# Fitting a nanobody to a Treponema DUF5071 protein

The chemical problem at this site is that its greasy and polar parts are interleaved. On this DUF5071 domain-containing protein from Treponema, helices offer leucine, isoleucine and aromatic side chains, while the adjoining loops present charges, amides and backbone groups. A binder has to cover the hydrocarbon without leaving those polar groups stranded.

Target sequence: MSKLQDLSWDKDRKLQEEAITYFSNAENFDFNILIKNAPKKLMANLVEIIANKKVDEQYKSIDGLLYLLQDLSWPGSEKAISLLKTFPKEILLPPLENTLKEASKENDDIWLGNLKMLIKYHSFTKDDFKNIDLIQVLEKAAW

Starting nanobody (VHH): EVQLVESGGGLVQAGGSLRLSCVASGIDFSNAALAWYRQPPGNERDWVATIVSTSTLYADSVKGRFTVSRDNAKNTLYLQMNSLEPEDTATYYCWDDFNEIWGQGTLVTVSS

Predicted complex (target, then binder):
Amino acid sequence: MSKLQDLSWDKDRKLQEEAITYFSNAENFDFNILIKNAPKKLMANLVEIIANKKVDEQYKSIDGLLYLLQDLSWPGSEKAISLLKTFPKEILLPPLENTLKEASKENDDIWLGNLKMLIKYHSFTKDDFKNIDLIQVLEKAAW
Amino acid sequence: EVQLVESGGGLVQAGGSLRLSCVASGIDFSNAALAWYRQPPGNERDWVATIVSTSTLYADSVKGRFTVSRDNAKNTLYLQMNSLEPEDTATYYCWDDFNEIWGQGTLVTVSS
């Protein structure tokens, strides 16, 4: 039986793959808290698990995927971006607005800048946002 | 200092029930990834169950018989063990996945 720590990058590759398979088949498991709180050594495999899920299950983890955009050097951030690029605008918009509010509250200009990249990729306009003040928040972003 | 303290172990007859407790201190309990492991006599520690937020996972050998739960107000992790069998005899440990800290263990003995 695979355990959570077998997802660590420093474990034997066979143990990592067994854990990935186990968690990929786990239903209704909340990966957002894991991504936000686990050691960075688990992050790449957590994102791979999300990518192995059916698309509607992947949507449940958007908050965690957006969290990884805080620092693009973090393990799993590149694959998180790749997944987020595949999601429809309508699915992304609510968690994206919440994440923009969080990043602004924390004055995290790097996170805001990385979120802006996703906004541009999906061709969001100010008319898409319910709170127009979020566009002005993006003007503080480090680009 | 992170500390995990298990309690509730003891002797129980096959078919019986027992509830273990693990009181945590020094951690962000509500956001923790917490688990129960067990070490049968002369064997390695085996994973039993994990809880993250409200999400639970179980080893196949205990699924349907054991329930992991937690009380955030008391910083306490629980393991409800029903339909106990002699092969469930082990020292049961609480584990914090994020801090990589073990509790001291509590012995459960299931007699035939």

All structures and outcomes here are computed predictions, untested by experiment. Residues are numbered sequentially along each chain, without an antibody numbering scheme. Mutations are always in the binder, and each variant is made from and compared with the baseline, the top design up to that point.

In the starting model, the binder's CDR2 lies against target Y22, F23, F29, I33 and L34. CDR3 reaches target L4, Q5 and the stretch from L34 to K41, and framework residues Y37 and W47 meet the target's N-terminus.

## The CDR2 and CDR3 contacts

S55V+D97M is predicted to be strongly deleterious. In the baseline, binder S55 rests against target F29 and hydrogen bonds to the backbone of target D30, while binder D97 touches target L4 and bonds to Q5 through its own backbone. Valine has no hydroxyl to offer, and methionine replaces a short carboxylate with a long nonpolar chain. The variant has no reliable placement on the target, so either change could be responsible.

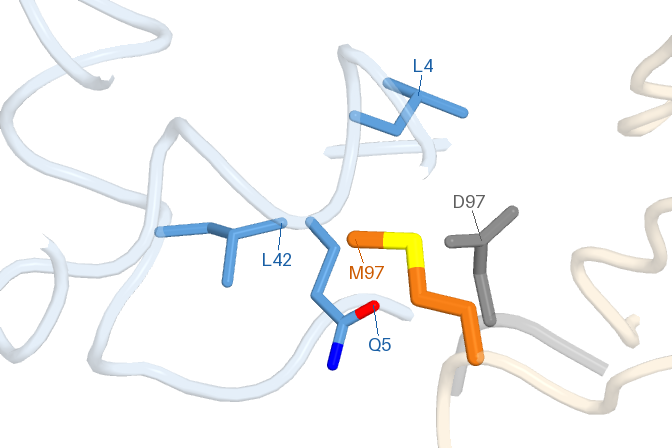
D97M near target L4, Q5 and L42, with the old side chain in gray, the new one in orange and target residues in blue. These views use one predicted model apiece and draw its polar contacts as dashes; the text follows the consensus of the predictions, so the two can differ.

L57S+A59I is predicted to be harmful. Binder L57 covers target Y22, F23 and F29, whereas serine only grazes Y22. Position 59 just brushes target M1 as either alanine or isoleucine, and binder S55 loses its bond to the target D30 backbone. The likeliest cost is the loss of hydrocarbon over the aromatic cluster.

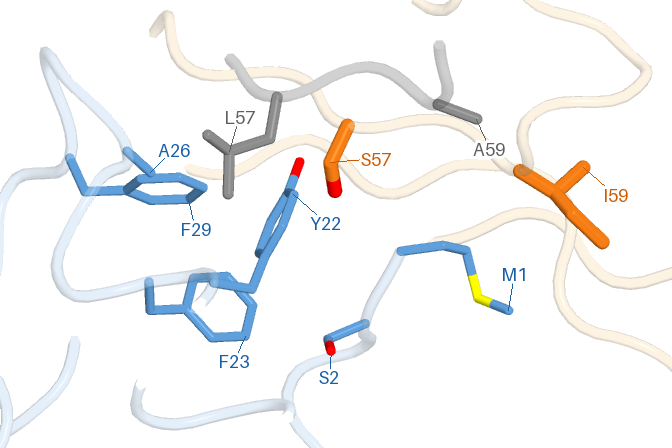
L57S+A59I with target M1, S2, Y22, F23, A26 and F29.

For F98M+E100P, the predicted effect is very harmful. Binder F98 spreads across target L34, N37, A38 and P39, and binder E100 touches target Q5 and forms a salt bridge with K41. The pair gives up both a broad ring and a complementary charge, and proline also constrains the loop. No trustworthy complex emerges.

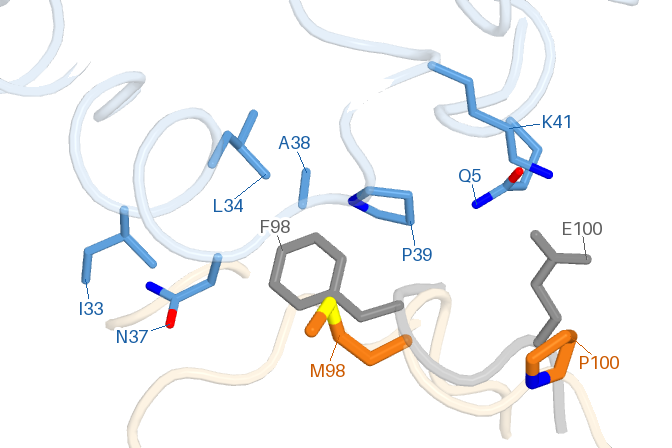
F98M+E100P laid onto the baseline pose, near target Q5, L34, N37, P39 and K41.

## CDR1 and the neighboring hydrophobic patch

S30G+N31K+S55H is predicted to be deleterious. Binder position 30 has no lasting contact before or after, and position 31 only skims target I33 and N37 as either residue. H55 keeps the serine's contacts and adds a bond to the target N28 backbone, and binder W47 gains target S2. However, binder V52 comes away from target I33 and L34, which may outweigh those gains.

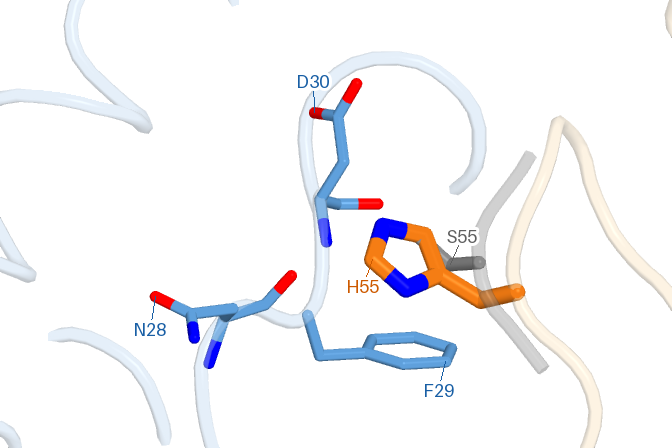
S55H beside target N28, F29 and D30.

The combination N31E+L57I+D97N is predicted to be severely harmful. It puts a negative charge on the fringe of the site near target I33, moves the branch point of the side chain covering the target's aromatics, and neutralizes the aspartate beside target L4. The last two look conservative, yet the model cannot dock the variant with confidence, and the cause stays unresolved.

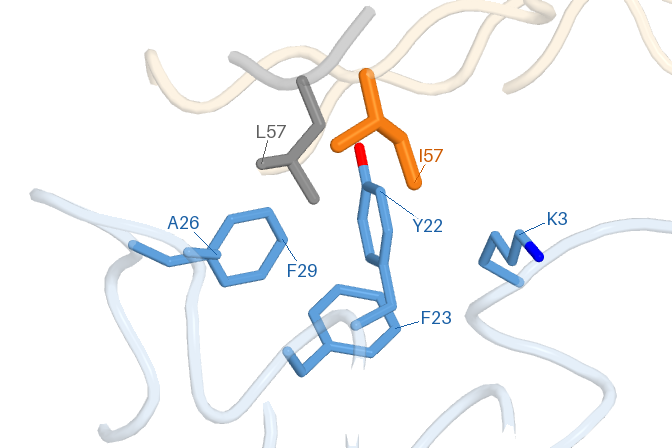
L57I among target K3, Y22, F23, A26 and F29.

V52Y+L57Y+F98M is also predicted to be strongly deleterious. Binder V52 sits against target F29, I33 and L34, and binder L57 shares F29 with it. Two tyrosines could well crowd this patch, while methionine removes the ring that meets target L34 from CDR3. Without a dependable pose, crowding remains an inference.

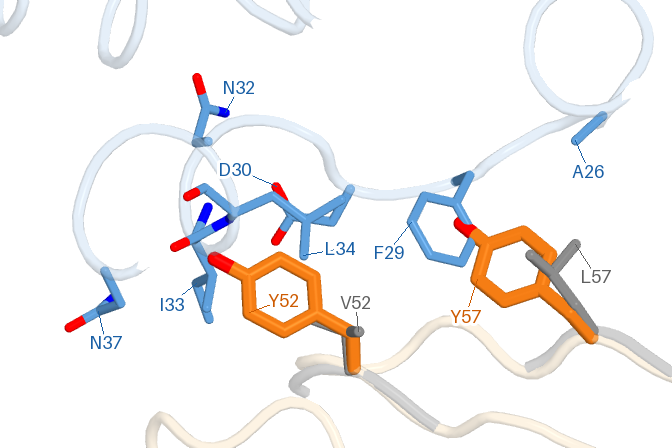
V52Y+L57Y laid onto the baseline pose, near target A26, F29, D30, I33 and L34.

A33L+E100L is predicted to be very harmful. Binder A33 lies at the limit of contact with target L4 and L34, so leucine might seem a natural way to fill the gap, although the space may be too small. Meanwhile, leucine at 100 cannot pair with the charge of target K41. The binder's position becomes uncertain.

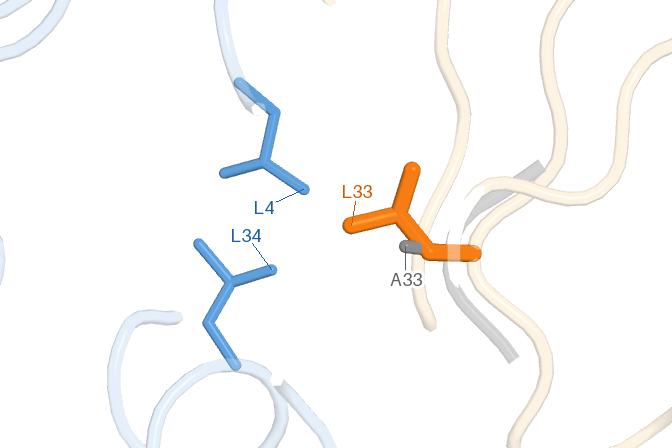
A33L with target L4 and L34.

With N31K+V52L+F98L, the change is predicted to be highly deleterious. Lysine replaces a residue that hardly engages the target, but the two leucines alter well-used contacts on target L34, enlarging position 52 and shrinking position 98. No credible pose results. Both positions stay hydrophobic, which suggests that shape may matter too.

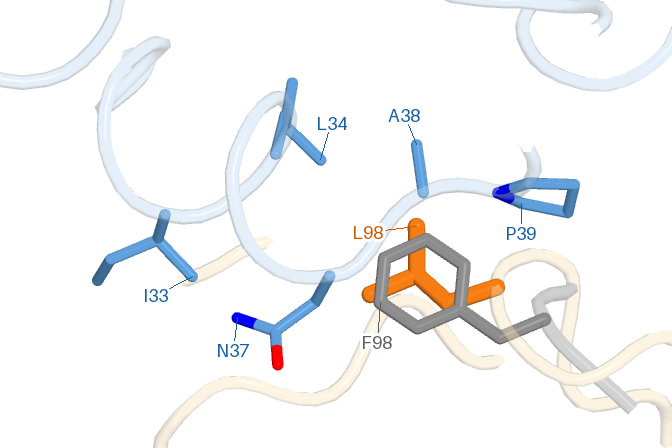
F98L against target I33, L34, N37, A38 and P39.

L57V+D97G+F98L is predicted to be harmful by a wide margin. All three side chains get smaller, leaving less material to cover target Y22, F23 and F29, target L4, and the L34 to P39 stretch, respectively. Glycine may also loosen the backbone that bonds to target Q5. The model finds no convincing arrangement.

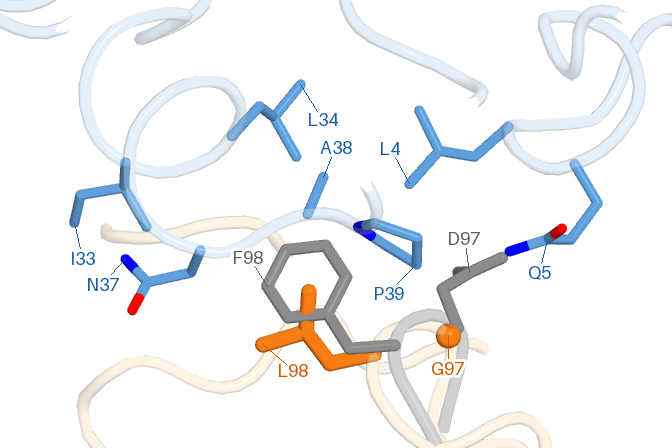
F98L+D97G laid onto the baseline pose, near target L4, Q5, L34, N37 and P39.

N31T+S55Y+F98Y is predicted to be strongly deleterious as well. Threonine alters a marginal contact, tyrosine at 55 puts a long side chain where serine reaches the target D30 backbone, and tyrosine at 98 adds a hydroxyl that may lack room or a partner near target A38 and P39. The complex is too uncertain to separate these effects.

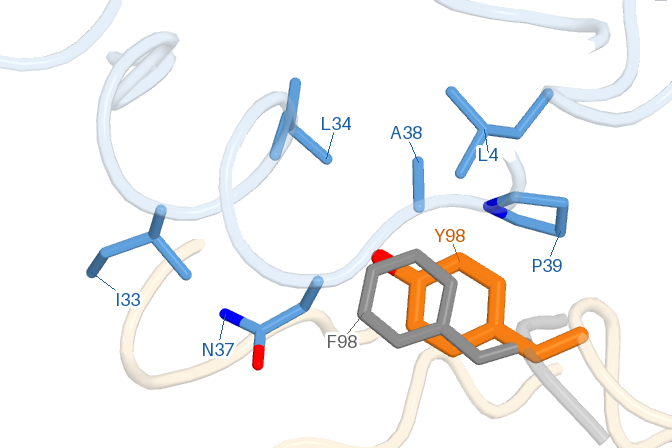
F98Y with target L4, I33, L34, N37, A38 and P39.

## Around the target's E27 to D30 loop

S53G+A59P is predicted to be beneficial, and it becomes the baseline. Binder S53 only brushes target D30 and I33, and glycine retains just the faint I33 contact. Proline at 59 gives up a marginal touch on target M1. These contacts do not explain the gain. Glycine permits more backbone conformations and proline fewer, so an effect on the shape of CDR2 is plausible.

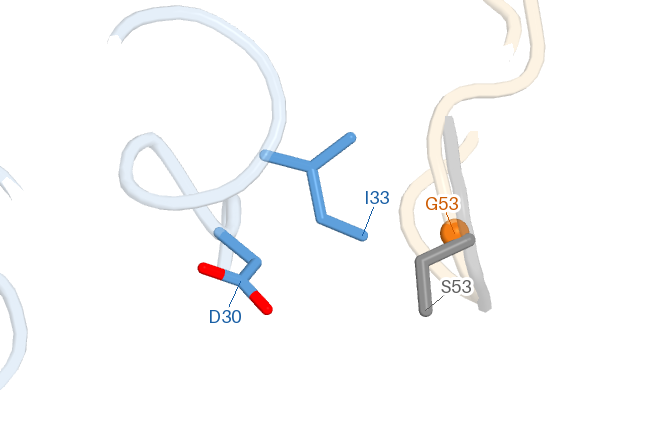
S53G near target D30 and I33.

On this new baseline, L57D+D97Y+F98H is predicted to be very harmful. Here there is a pose to inspect. Binder D57 hydrogen bonds to target Y22 but loses F23. Binder Y97 touches target L4 and Q5 without the aspartate's hydrogen bonds to S2 and Q5. Binder H98 bonds to target N37 but leaves L34, A38 and P39.

Elsewhere, binder N31 and S55 gain hydrogen bonds while binder Y37 loses one. The new polar contacts apparently cannot repay the lost nonpolar coverage and the bonds given up.

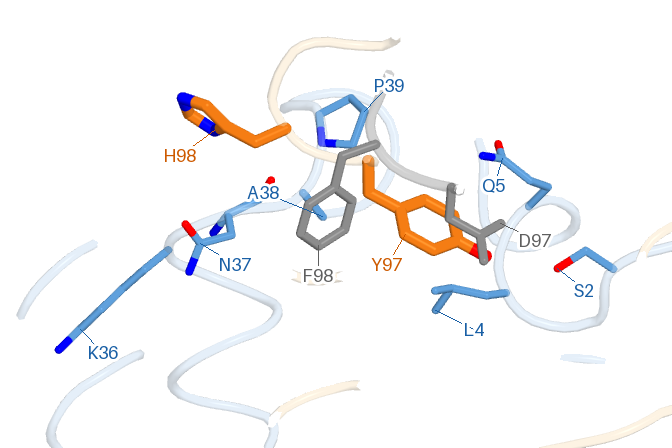
F98H+D97Y with target S2, L4, Q5, N37, A38 and P39.

N31S+S55I is predicted to be severely deleterious. In this baseline binder N31 rests against target N37, which the shorter serine may not reach. Isoleucine at 55 could suit target F29, but its side chain cannot hydrogen bond to the target D30 backbone. As with the earlier variant containing valine there, the docking is unreliable.

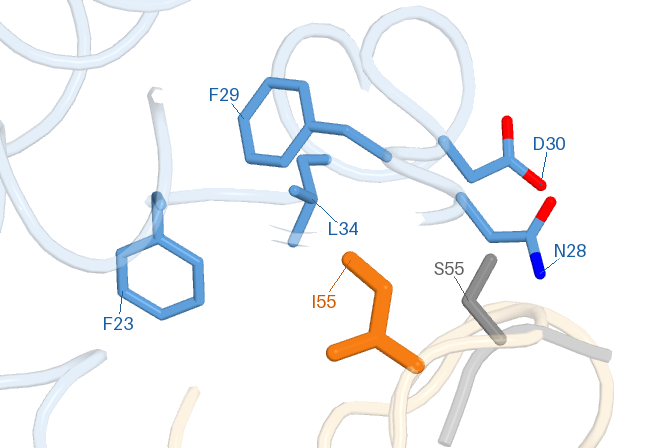
S55I among target F23, N28, F29, D30 and L34.

T50S+G53S+S55H is predicted to be helpful and is carried forward, restoring serine at 53 and retaining P59. The binder shifts on the target. Its H55 lies against target N28 and F29 and bonds to the backbone of E27, replacing the serine's bond to D30. Binder S50, previously a threonine with no steady contact, now grazes target K3, and binder S53 skims the loop.

In the shift, binder N31 moves from target N37 to I33, binder F98 gains I33, binder E100 gains target P39, and binder Y37 leaves target S2. S55H also appeared in a harmful variant, so its value probably depends on the surrounding residues and the pose.

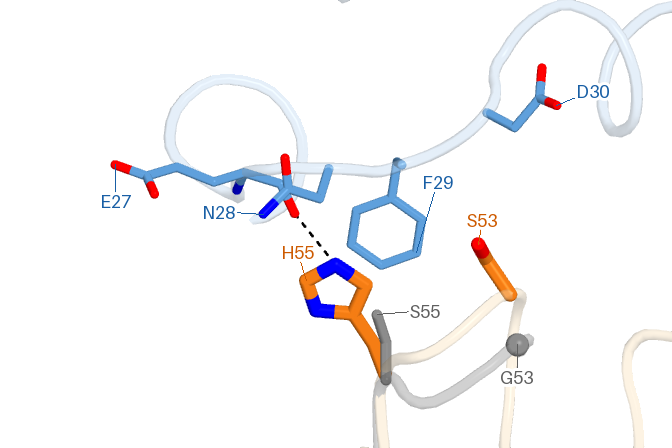
S55H+G53S near target E27, N28, F29 and D30, with the old binder laid onto the new pose.

## The target's N-terminus, aromatic cluster and K41

S50Y+F98P+E100R is predicted to be strongly harmful. Tyrosine adds considerable bulk near target K3, and proline removes the ring now covering target I33, L34, N37 and A38. Arginine turns the partner of target K41 into a like charge. Any of these could account for the lack of a well-defined complex.

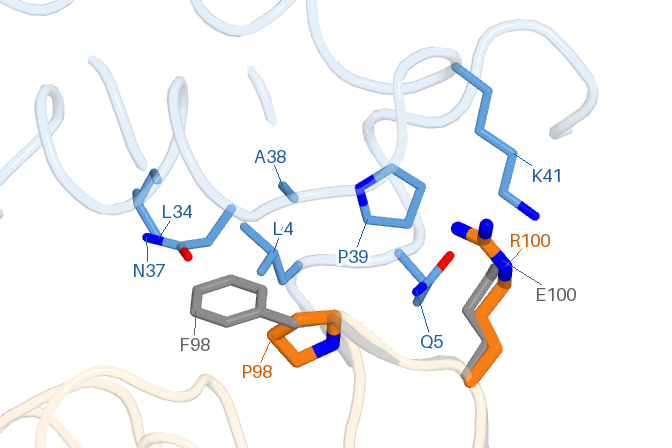
F98P+E100R laid onto the baseline pose, near target L34, N37, A38, P39 and K41.

For H55E+L57I+D97Y, the result is predicted to be highly deleterious. Glutamate loses the ring against target F29 and, when charged, cannot donate a hydrogen bond to a backbone carbonyl. Isoleucine reshapes a side chain that now touches target M1, Y22 and F23, and tyrosine displaces the small acid by target L4. The variant has no secure pose.

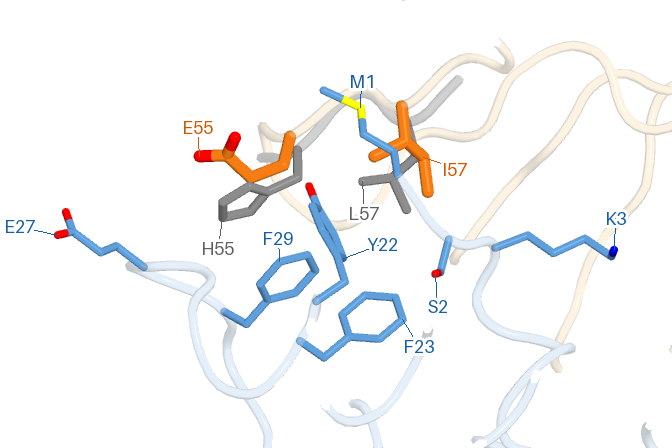
L57I+H55E laid onto the baseline pose, near target M1, Y22, F23, E27 and F29.

N31R+A33V+D97I is predicted to be very harmful. Arginine brings a long cation to target I33, while valine and isoleucine both add branched bulk near target L4, where the baseline has an alanine and an aspartate. Crowding or the loss of the carboxylate could be at fault, but the binder cannot be placed firmly enough to tell.

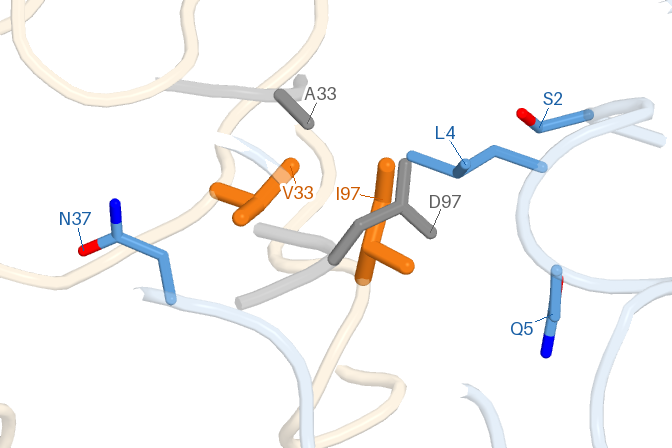
D97I+A33V with target S2, L4, Q5 and N37.

N31K+T54L+L57I is predicted to be beneficial and becomes the baseline. Binder K31 keeps the contact with target I33, and binder I57 keeps target M1, Y22 and F23. Position 54, formerly just brushing target N28, now forms a backbone-to-backbone hydrogen bond with it, so leucine may act through loop geometry. Binder W47 gains target M1, and binder V52 gains target L4 and L34.

Both N31K and L57I appeared in harmful variants, a reminder that a failed combination does not condemn each of its members.

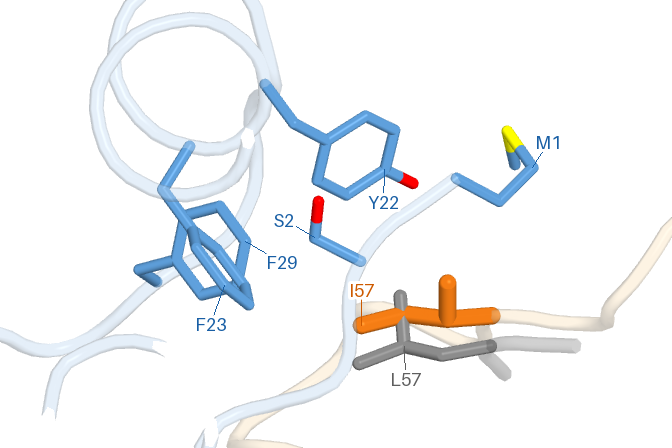
L57I against target M1, S2, Y22, F23 and F29.

## The whole interface

That last variant is the best design overall. It carries N31K+T50S+T54L+S55H+L57I+A59P relative to the start, is predicted to be far better, and has a confidently modelled interface.

Final nanobody: EVQLVESGGGLVQAGGSLRLSCVASGIDFSKAALAWYRQPPGNERDWVASIVSLHTIYPDSVKGRFTVSRDNAKNTLYLQMNSLEPEDTATYYCWDDFNEIWGQGTLVTVSS

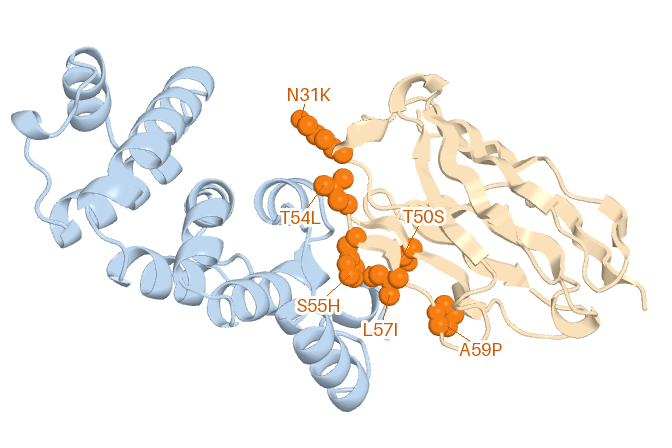
The final complex, with the target in pale blue, the binder in pale orange and side chains that differ from the start as orange spheres.

Since the mutations always came in groups, the preferences here are inferred from patterns. The predictions favor moderately sized aliphatic residues over the target's hydrophobic patch: valine at binder position 52 for target L4, F29 and L34, and leucine or isoleucine at 57 for target Y22 and F23. The binder's framework Y37 and W47 and its CDR3 W95, never varied, cover the target's N-terminal residues.

Along the target's E27 to D30 loop, they favor hydrogen bonds to the backbone, supplied in the final model by binder S53, the main chain of L54, and H55. That histidine also bonds to target Y22 and contacts A26 and F29. Position 55 seems to want a donor of suitable reach, serine or histidine depending on context. The more peripheral positions 31 and 59 accommodate lysine and proline.

In CDR3, the predictions favor keeping D97 beside target L4 and Q5, F98 across target I33, L34, N37 and A38, and E100 opposite target K41. Every variant that altered any of these fared far worse. They also argue against extra bulk at binder 33 and 52, small polar residues at 57, purely aliphatic side chains at 55, and trading nonpolar coverage for additional hydrogen bonds.